The site on the DUF503 domain-containing protein posed a problem of mixed chemistry: a binder had to cover the largely nonpolar face of a β-sheet while accommodating backbone groups and charged side chains around its rim. The starting design was a 64-residue minibinder with three helices. All structures and binding effects described here were computed, and none was tested experimentally.

Target sequence: MFIGVLQFELVVPGSRSLKDKRRVVKSVKDRLHREHMVSVAEVEALEHHRLAVMGLACVSNSTTHINSVLDRITEKLRSLRDARLGDVAREVLHGDHLPHAAETPGEAPEPLWTEDERRAEPQDPTA

Starting binder sequence: SKEYKEQAKEFKRDLYEAVKNNIKKQGITDEKDVQKITERIMNQLSKKYAKQKKGFLARLFRLQ

Co-folded model of the target and the binder:
């Protein structure tokens, strides 16, 4: 399993307030969620009226697919009318995923885990 | 800030679902196993990135 990560800046030159910026950011997030299976958040510069620093992640078994998705997202971001794309950085991570399969060449992979020490329920969204 | 914590929660939830769906695509069909594996991967990511000094993933995972 691989995790593609994209960090990017959105410049909102027409914004006069945090509310104006957040409206543009939400529109971009909603579009990306609608068109791609990705996680997206504003991660820095949250109080800046005209700049949003965004983080994005996608999960796949194929690095080719990840790079294709990130390329298409970058193209869409370049075509925005309400914002301008600033700096972009990408990384592809090996999701340190399977304790046995990826690190033991030539052996049959064992079942991923027998986690019996689970303490918290995963369904509670309240922190 | 509160908005940052809410965005971090939303991001982690979406990532959880993406990892879960990937585990299912690998052919693991037992829902209890899928959930346990997904939680373990998310815990490993949290441990890995909580130790880093920089990067947006480090910030997101530290804001439990």
């Amino acid at each position: 399993m691989f995790i593609g990560v994209l960090q990017f800046e959105l410049v909102v030159p027409g914004s006069r307030s945090l509310k104006d910026k957040r409206r543009v950011v939400k529109s971009v997030k909603d579009r990306l969620h609608r068109e791609h299976m990705v996680s997206v958040a504003e991660v820095e510069a949250l109080e800046h009226h005209r700049l949003a620093v965004m983080g994005l992640a996608c999960v796949s078994n194929s690095t080719t697919h990840i790079n294709s998705v990130l390329d298409r997202i970058t193209e869409k971001l370049r075509s925005l009318r309400d914002a301008r794309l600033g700096d972009v950085a990408r990384e592809v991570l090996h999701g340190d995923h399977l304790p046995h399969a990826a690190e033991t060449p030539g052996e049959a992979p064992e079942p991923l885990w027998t986690e019996d020490e689970r303490r918290a329920e995963p369904q509670d969204p309240t922190a | 800030s509160k908005e940052y914590k809410e965005q971090a929660k939303e991001f982690k939830r979406d990532l959880y679902e993406a990892v879960k769906n990937n585990i299912k695509k690998q052919g693991i069909t037992d829902e209890k196993d899928v959930q346990k594996i997904t939680e373990r991967i998310m815990n490993q990511l949290s441990k890995k990135y909580a130790k880093q000094k920089k990067g947006f993933l480090a910030r997101l995972f530290r804001l439990q």

In round 1, V19K/I37V was expected to weaken binding greatly. Binder Val19, in helix 1, had rested against target Met1, whereas Ile37 in helix 2 had no steady partner. The variant could not be placed reliably. A charge at a nonpolar contact was a plausible cause, although the mutations were not separated.

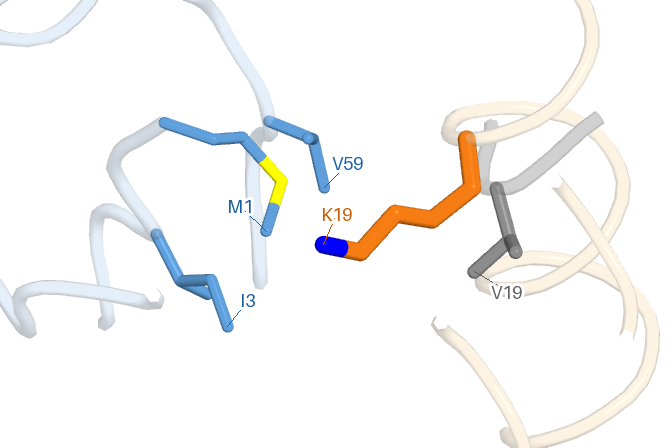
V19K near target Met1, Ile3 and Val59, with the old side chain gray, the new one orange and target residues blue. The close-ups each come from a single predicted structure, whose polar contacts are dashed; the description keeps to bonds found in a majority of the models.

Predicted binding by the F11L/L15Y variant in round 2 trailed far behind that of the starting design. In helix 1, Phe11 had covered target Ser39, Val40, Ala41, Leu56 and Ala57, and Leu15 had made a backbone hydrogen bond with Ser39. No dependable complex emerged. Leucine may have underfilled the ring's place, or tyrosine may have crowded the sheet.

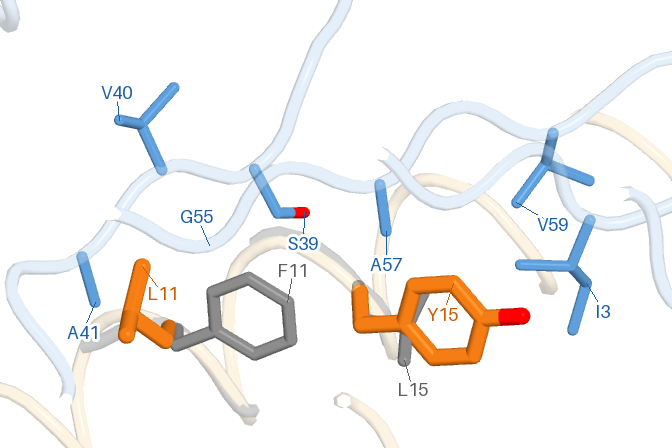
F11L/L15Y overlaid on the earlier pose, near target Ser39, Val40, Ala41 and Ala57.

With Y49R/L60I in round 3, predicted binding improved. In helix 2, Arg49 kept the tyrosine's contact with target Leu93 and added a salt bridge to Glu91. In helix 3, Ile60 met target Val43 as leucine had. The binder shifted, bringing its Ile41 against target Leu112. Arginine's long stem and charged tip probably suited the adjacent nonpolar and acidic residues, but its effect was not isolated. Both mutations were carried forward.

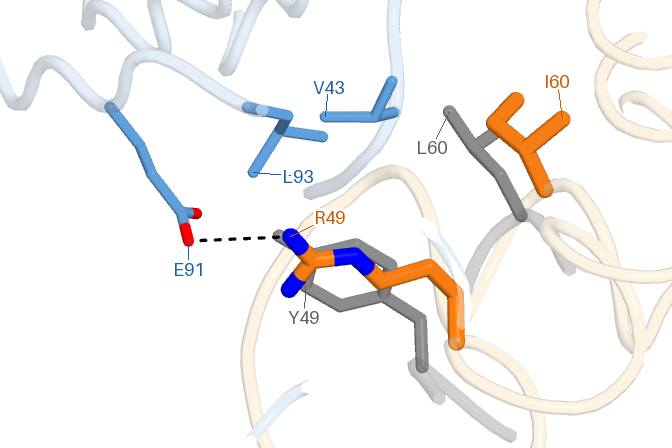
Y49R/L60I with target Val43, Glu91 and Leu93.

In the Q7W/D33Y variant of round 4, the binder's modeled hold was weaker than that of the best design so far. Gln7 in helix 1 had hydrogen-bonded to target Lys29 and the Glu42 backbone; tryptophan instead leaned on Val43 in a different binding arrangement. Position 33 in helix 2, previously unengaged, reached target Pro99. The new packing apparently did not repay the lost polar bonds.

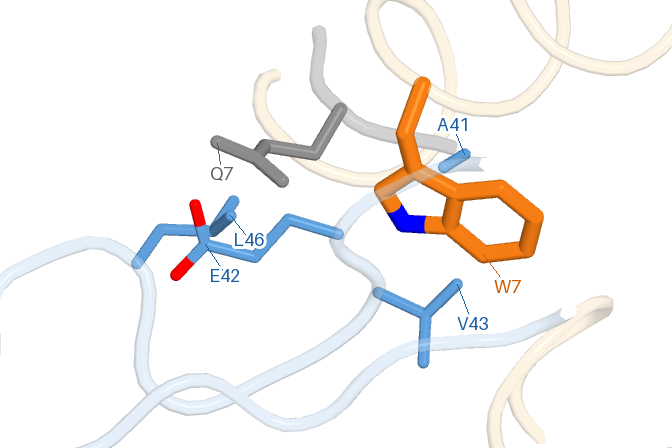
Q7W with target Ala41, Glu42, Val43 and Leu46.

Variant D33Y/F56Y, in round 5, was predicted to be a severely compromised binder. Position 33 had no steady contact before or after. Phe56 in helix 3 had lain across target Val5, Val43, Gly55 and Leu56, but tyrosine met Val53 instead, and binder Arg49 left target Leu93 as the complex shifted. The added hydroxyl may have been costly to bury on this nonpolar patch.

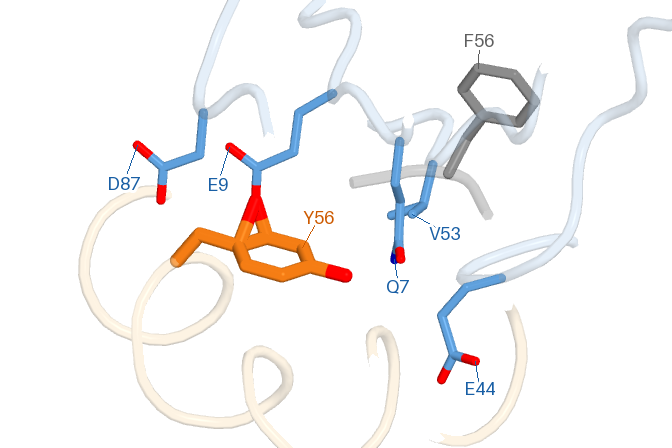
F56Y with target Gln7, Glu9, Glu44, Val53 and Asp87.

Computed affinity after F11W/R40F in round 6 stood far below that of the best design so far. The mutations replaced Phe11 on the target's sheet and Arg40 of helix 2, which had touched target Trp113. The variant's placement was uncertain, so a poor fit of the larger indole ring remained only an inference.

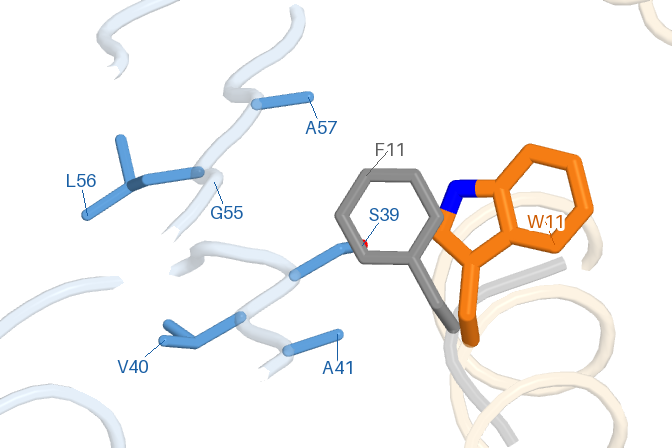
F11W overlaid on the earlier pose, near target Ser39, Ala41, Leu56 and Ala57.

In round 7, K36H/Q44M was expected to weaken binding. Within helix 2, position 36 stayed unengaged, while position 44 traded a glancing contact with target Leu112 for packing against Asp96. The binder moved, and its Ile41 lost target Leu112. Methionine beside a carboxylate was perhaps poor compensation for that nonpolar contact.

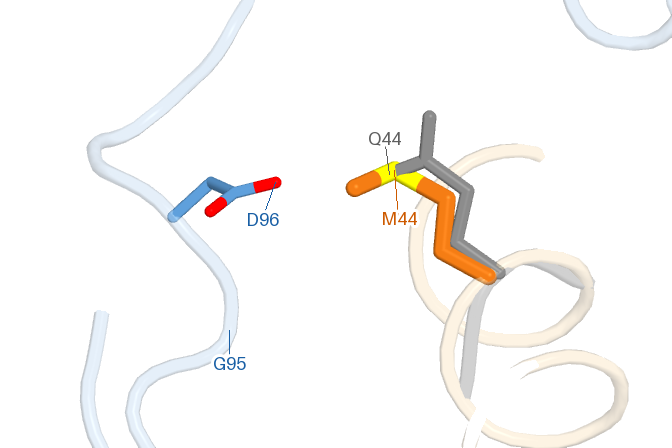
Q44M with target Gly95 and Asp96.

Predicted binding by the A18L/Q52K variant in round 8 far surpassed that of the best design so far. Ala18 in helix 1 had reached only target Val59, whereas leucine also covered Met37, Val38 and Ser39. Loop position 52 had no steady partner in either form. As the binder resettled, its backbone hydrogen bond with target Ser39 passed from Leu15 to Phe11, and its Glu3 gained target Leu46 but lost a salt bridge to Arg22. Fuller nonpolar packing was the likeliest explanation, though leucine was not tested alone. Both mutations were retained.

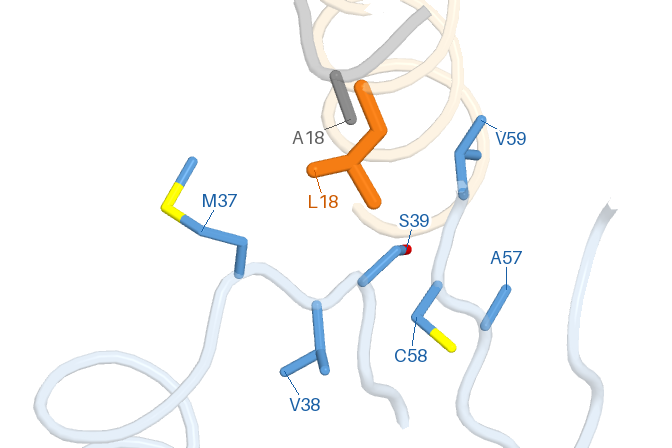
A18L with target Met37, Val38, Ser39 and Val59.

With D30T/R59K in round 9, predicted binding suffered greatly. Loop position 30 remained out of steady contact. In helix 3, Lys59 still touched target Glu44 but lacked arginine's salt bridge. The binder shifted: its Lys48 displaced Arg49 at target Glu91 and Leu93, and its Ile41 left target Met1. The contacts did not reveal which mutation was responsible.

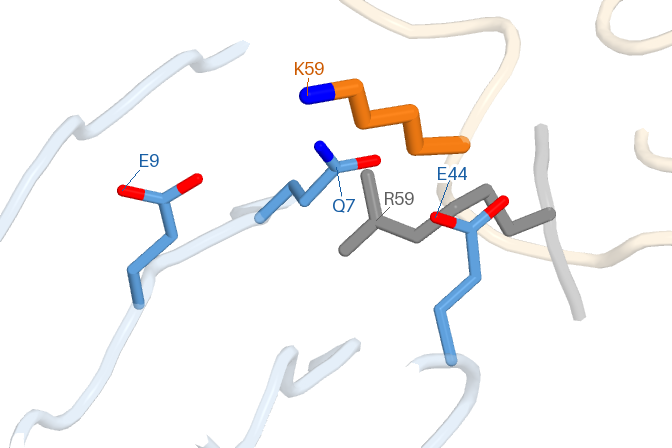
R59K with target Gln7, Glu9 and Glu44.

In the I28N/K48F variant of round 10, the modeled hold on the target was much weaker. Loop position 28 had no steady partner before or after. In helix 2, the unengaged Lys48 became a ring lying against target Val5, Gln7 and Glu91, while binder Arg49 lost Glu91 and Leu93. The ring may have drawn the helix away from a more favorable charge pairing.

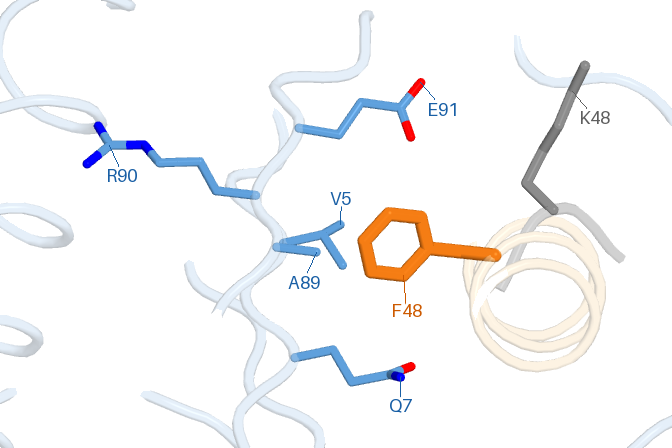
K48F with target Val5, Gln7 and Glu91.

Variant K25E/Q26M, in round 11, behaved in the predictions much like the best design so far and was not retained. In helix 1, position 25 lost a faint contact with target Ala127, and position 26 exchanged a hydrogen bond to Asn61 for packing against target Leu98 and His100. That bond seemed either dispensable or offset by the new contacts.

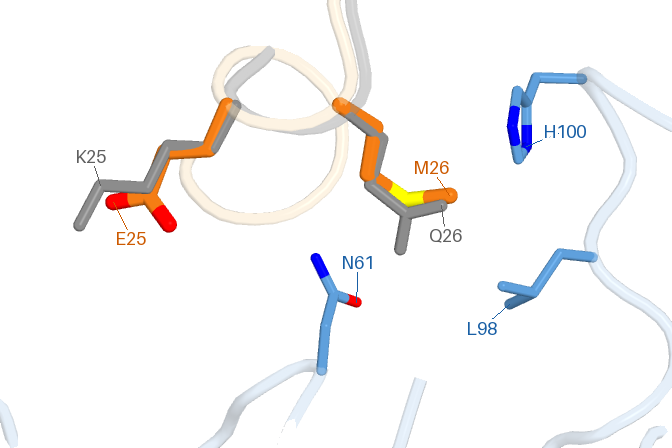
K25E/Q26M with target Asn61, Leu98 and His100.

Computed affinity after Q7N/G27R in round 12 fell far below that of the best design so far. The shorter binder Asn7 kept the hydrogen bond to the target's Glu42 backbone but no longer reached Lys29. Loop position 27 remained unengaged, and in the shifted complex binder Tyr4 and Ile41 lost target Val43 and Met1, respectively. Either the reduced reach or the loss of a flexible glycine could have contributed.

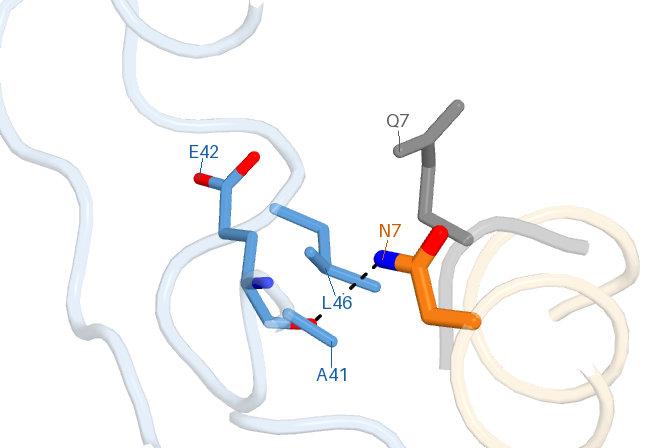
Q7N with target Ala41, Glu42 and Leu46.

In round 13, K24R/R59K was expected to leave binding about as it was, and neither mutation was kept. Position 24 in helix 1 made no steady contact either way. Binder Lys59 only grazed target Val43 and Glu44, giving up the salt bridge. This suggested that losing that bridge did not by itself explain round 9.

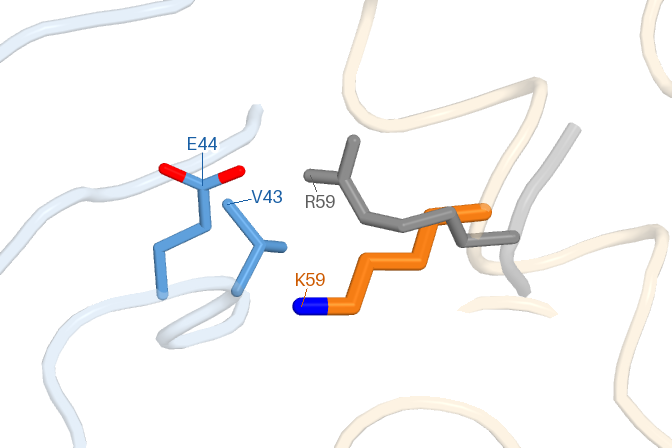
R59K with target Val43 and Glu44.

Predicted binding by the Q26I/K48V variant in round 14 lagged far behind that of the best design so far. Binder Ile26 merely brushed target Asn61, without glutamine's hydrogen bond, and position 48 remained unengaged. The binder shifted, gaining a salt bridge from its Lys52 to target Glu91. Because the Asn61 bond had been lost harmlessly in round 11, contacts explained little; two β-branched residues may instead have strained the helices.

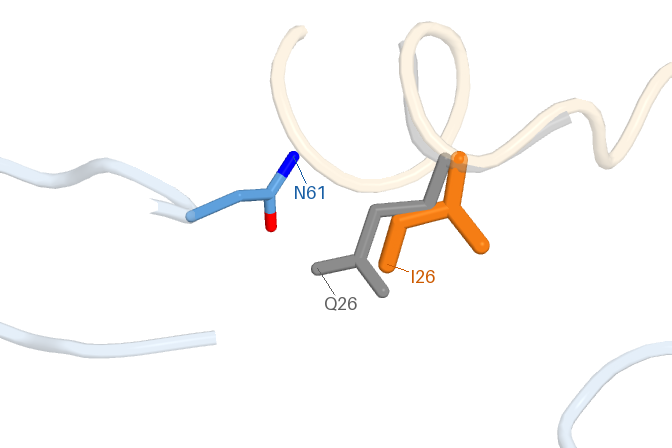
Q26I with target Asn61.

With L15G/D33Y in round 15, modeled binding deteriorated sharply. Binder Leu15 had lightly touched target Ser39, Ala57 and Val59, of which glycine grazed only Ser39. Binder Tyr33, unlike aspartate, met target Met1, Leu98 and Pro99 in a different binding arrangement. Glycine may have loosened helix 1, although every variant containing D33Y had fared poorly.

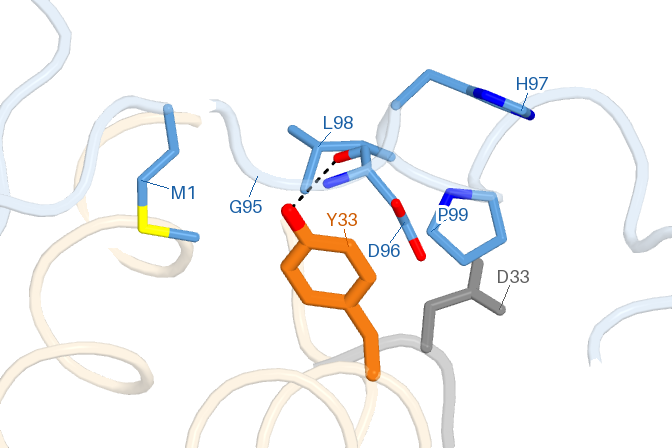
D33Y with target Met1, Leu98 and Pro99.

In the F11H/I28V variant of round 16, the binder's predicted hold was far weaker. Loop residue Ile28 had lacked a steady partner, whereas binder Phe11 had spanned the sheet from target Ser39 to Ala57. No reliable arrangement was found. The smaller, more polar imidazole was probably ill suited to that patch.

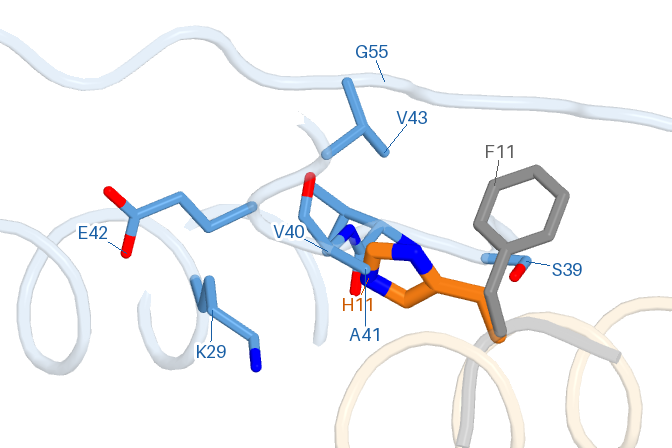
F11H overlaid on the earlier pose, near target Ser39, Val40 and Ala41.

Variant I37H/K48F, in round 17, was modeled as a poorer binder than the best design so far. Position 37 stayed unengaged, while binder Phe48 gained contacts with target Leu93 and Trp113. As in round 10, the binder shifted and its Arg49 lost target Glu91 and Leu93, suggesting that the neighboring ring competed with it.

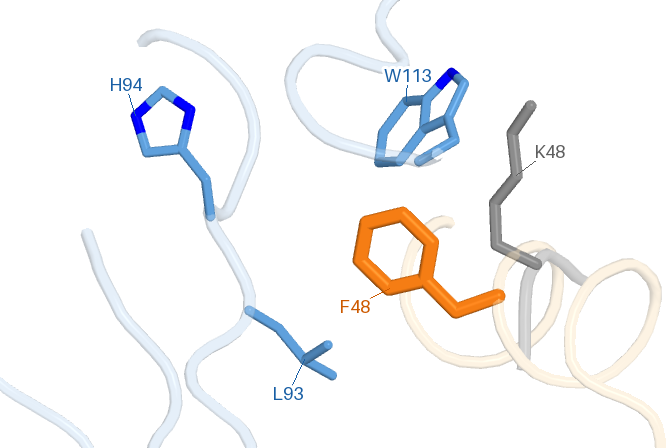
K48F with target Leu93, His94 and Trp113.

The best design overall came from round 8. It carried A18L/Y49R/Q52K/L60I and was predicted to bind far better than the start, with a confidently modeled interface.

Final binder sequence: SKEYKEQAKEFKRDLYELVKNNIKKQGITDEKDVQKITERIMNQLSKKRAKKKKGFLARIFRLQ

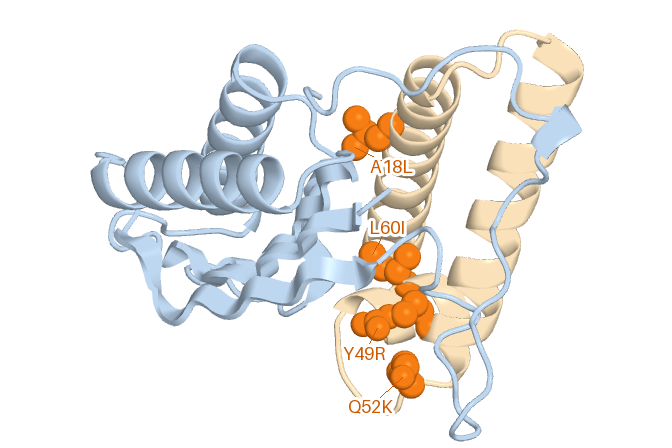
The final complex, with the target pale blue, the binder pale orange and side chains differing from the start as orange spheres.

Taken together, the predictions favored well-fitted nonpolar side chains over the target's sheet: phenylalanine at binder position 11 against Val40, Ala41 and Ala57, leucine at 18 against Met37 and Val59, and phenylalanine at 56 against Val5 and Val43. At the rim they favored long polar side chains, with binder Gln7 linking target Lys29 to the Glu42 backbone and binder Arg49 engaging target Glu91 and Leu93. The polar contacts of binder positions 26 and 59 appeared more negotiable. With the caveat that mutations always came in pairs, the predictions argued against replacing binder Phe11 or Gln7, and against lysine at 19, tyrosine at 33 or 56, glycine at 15, and phenylalanine at 48.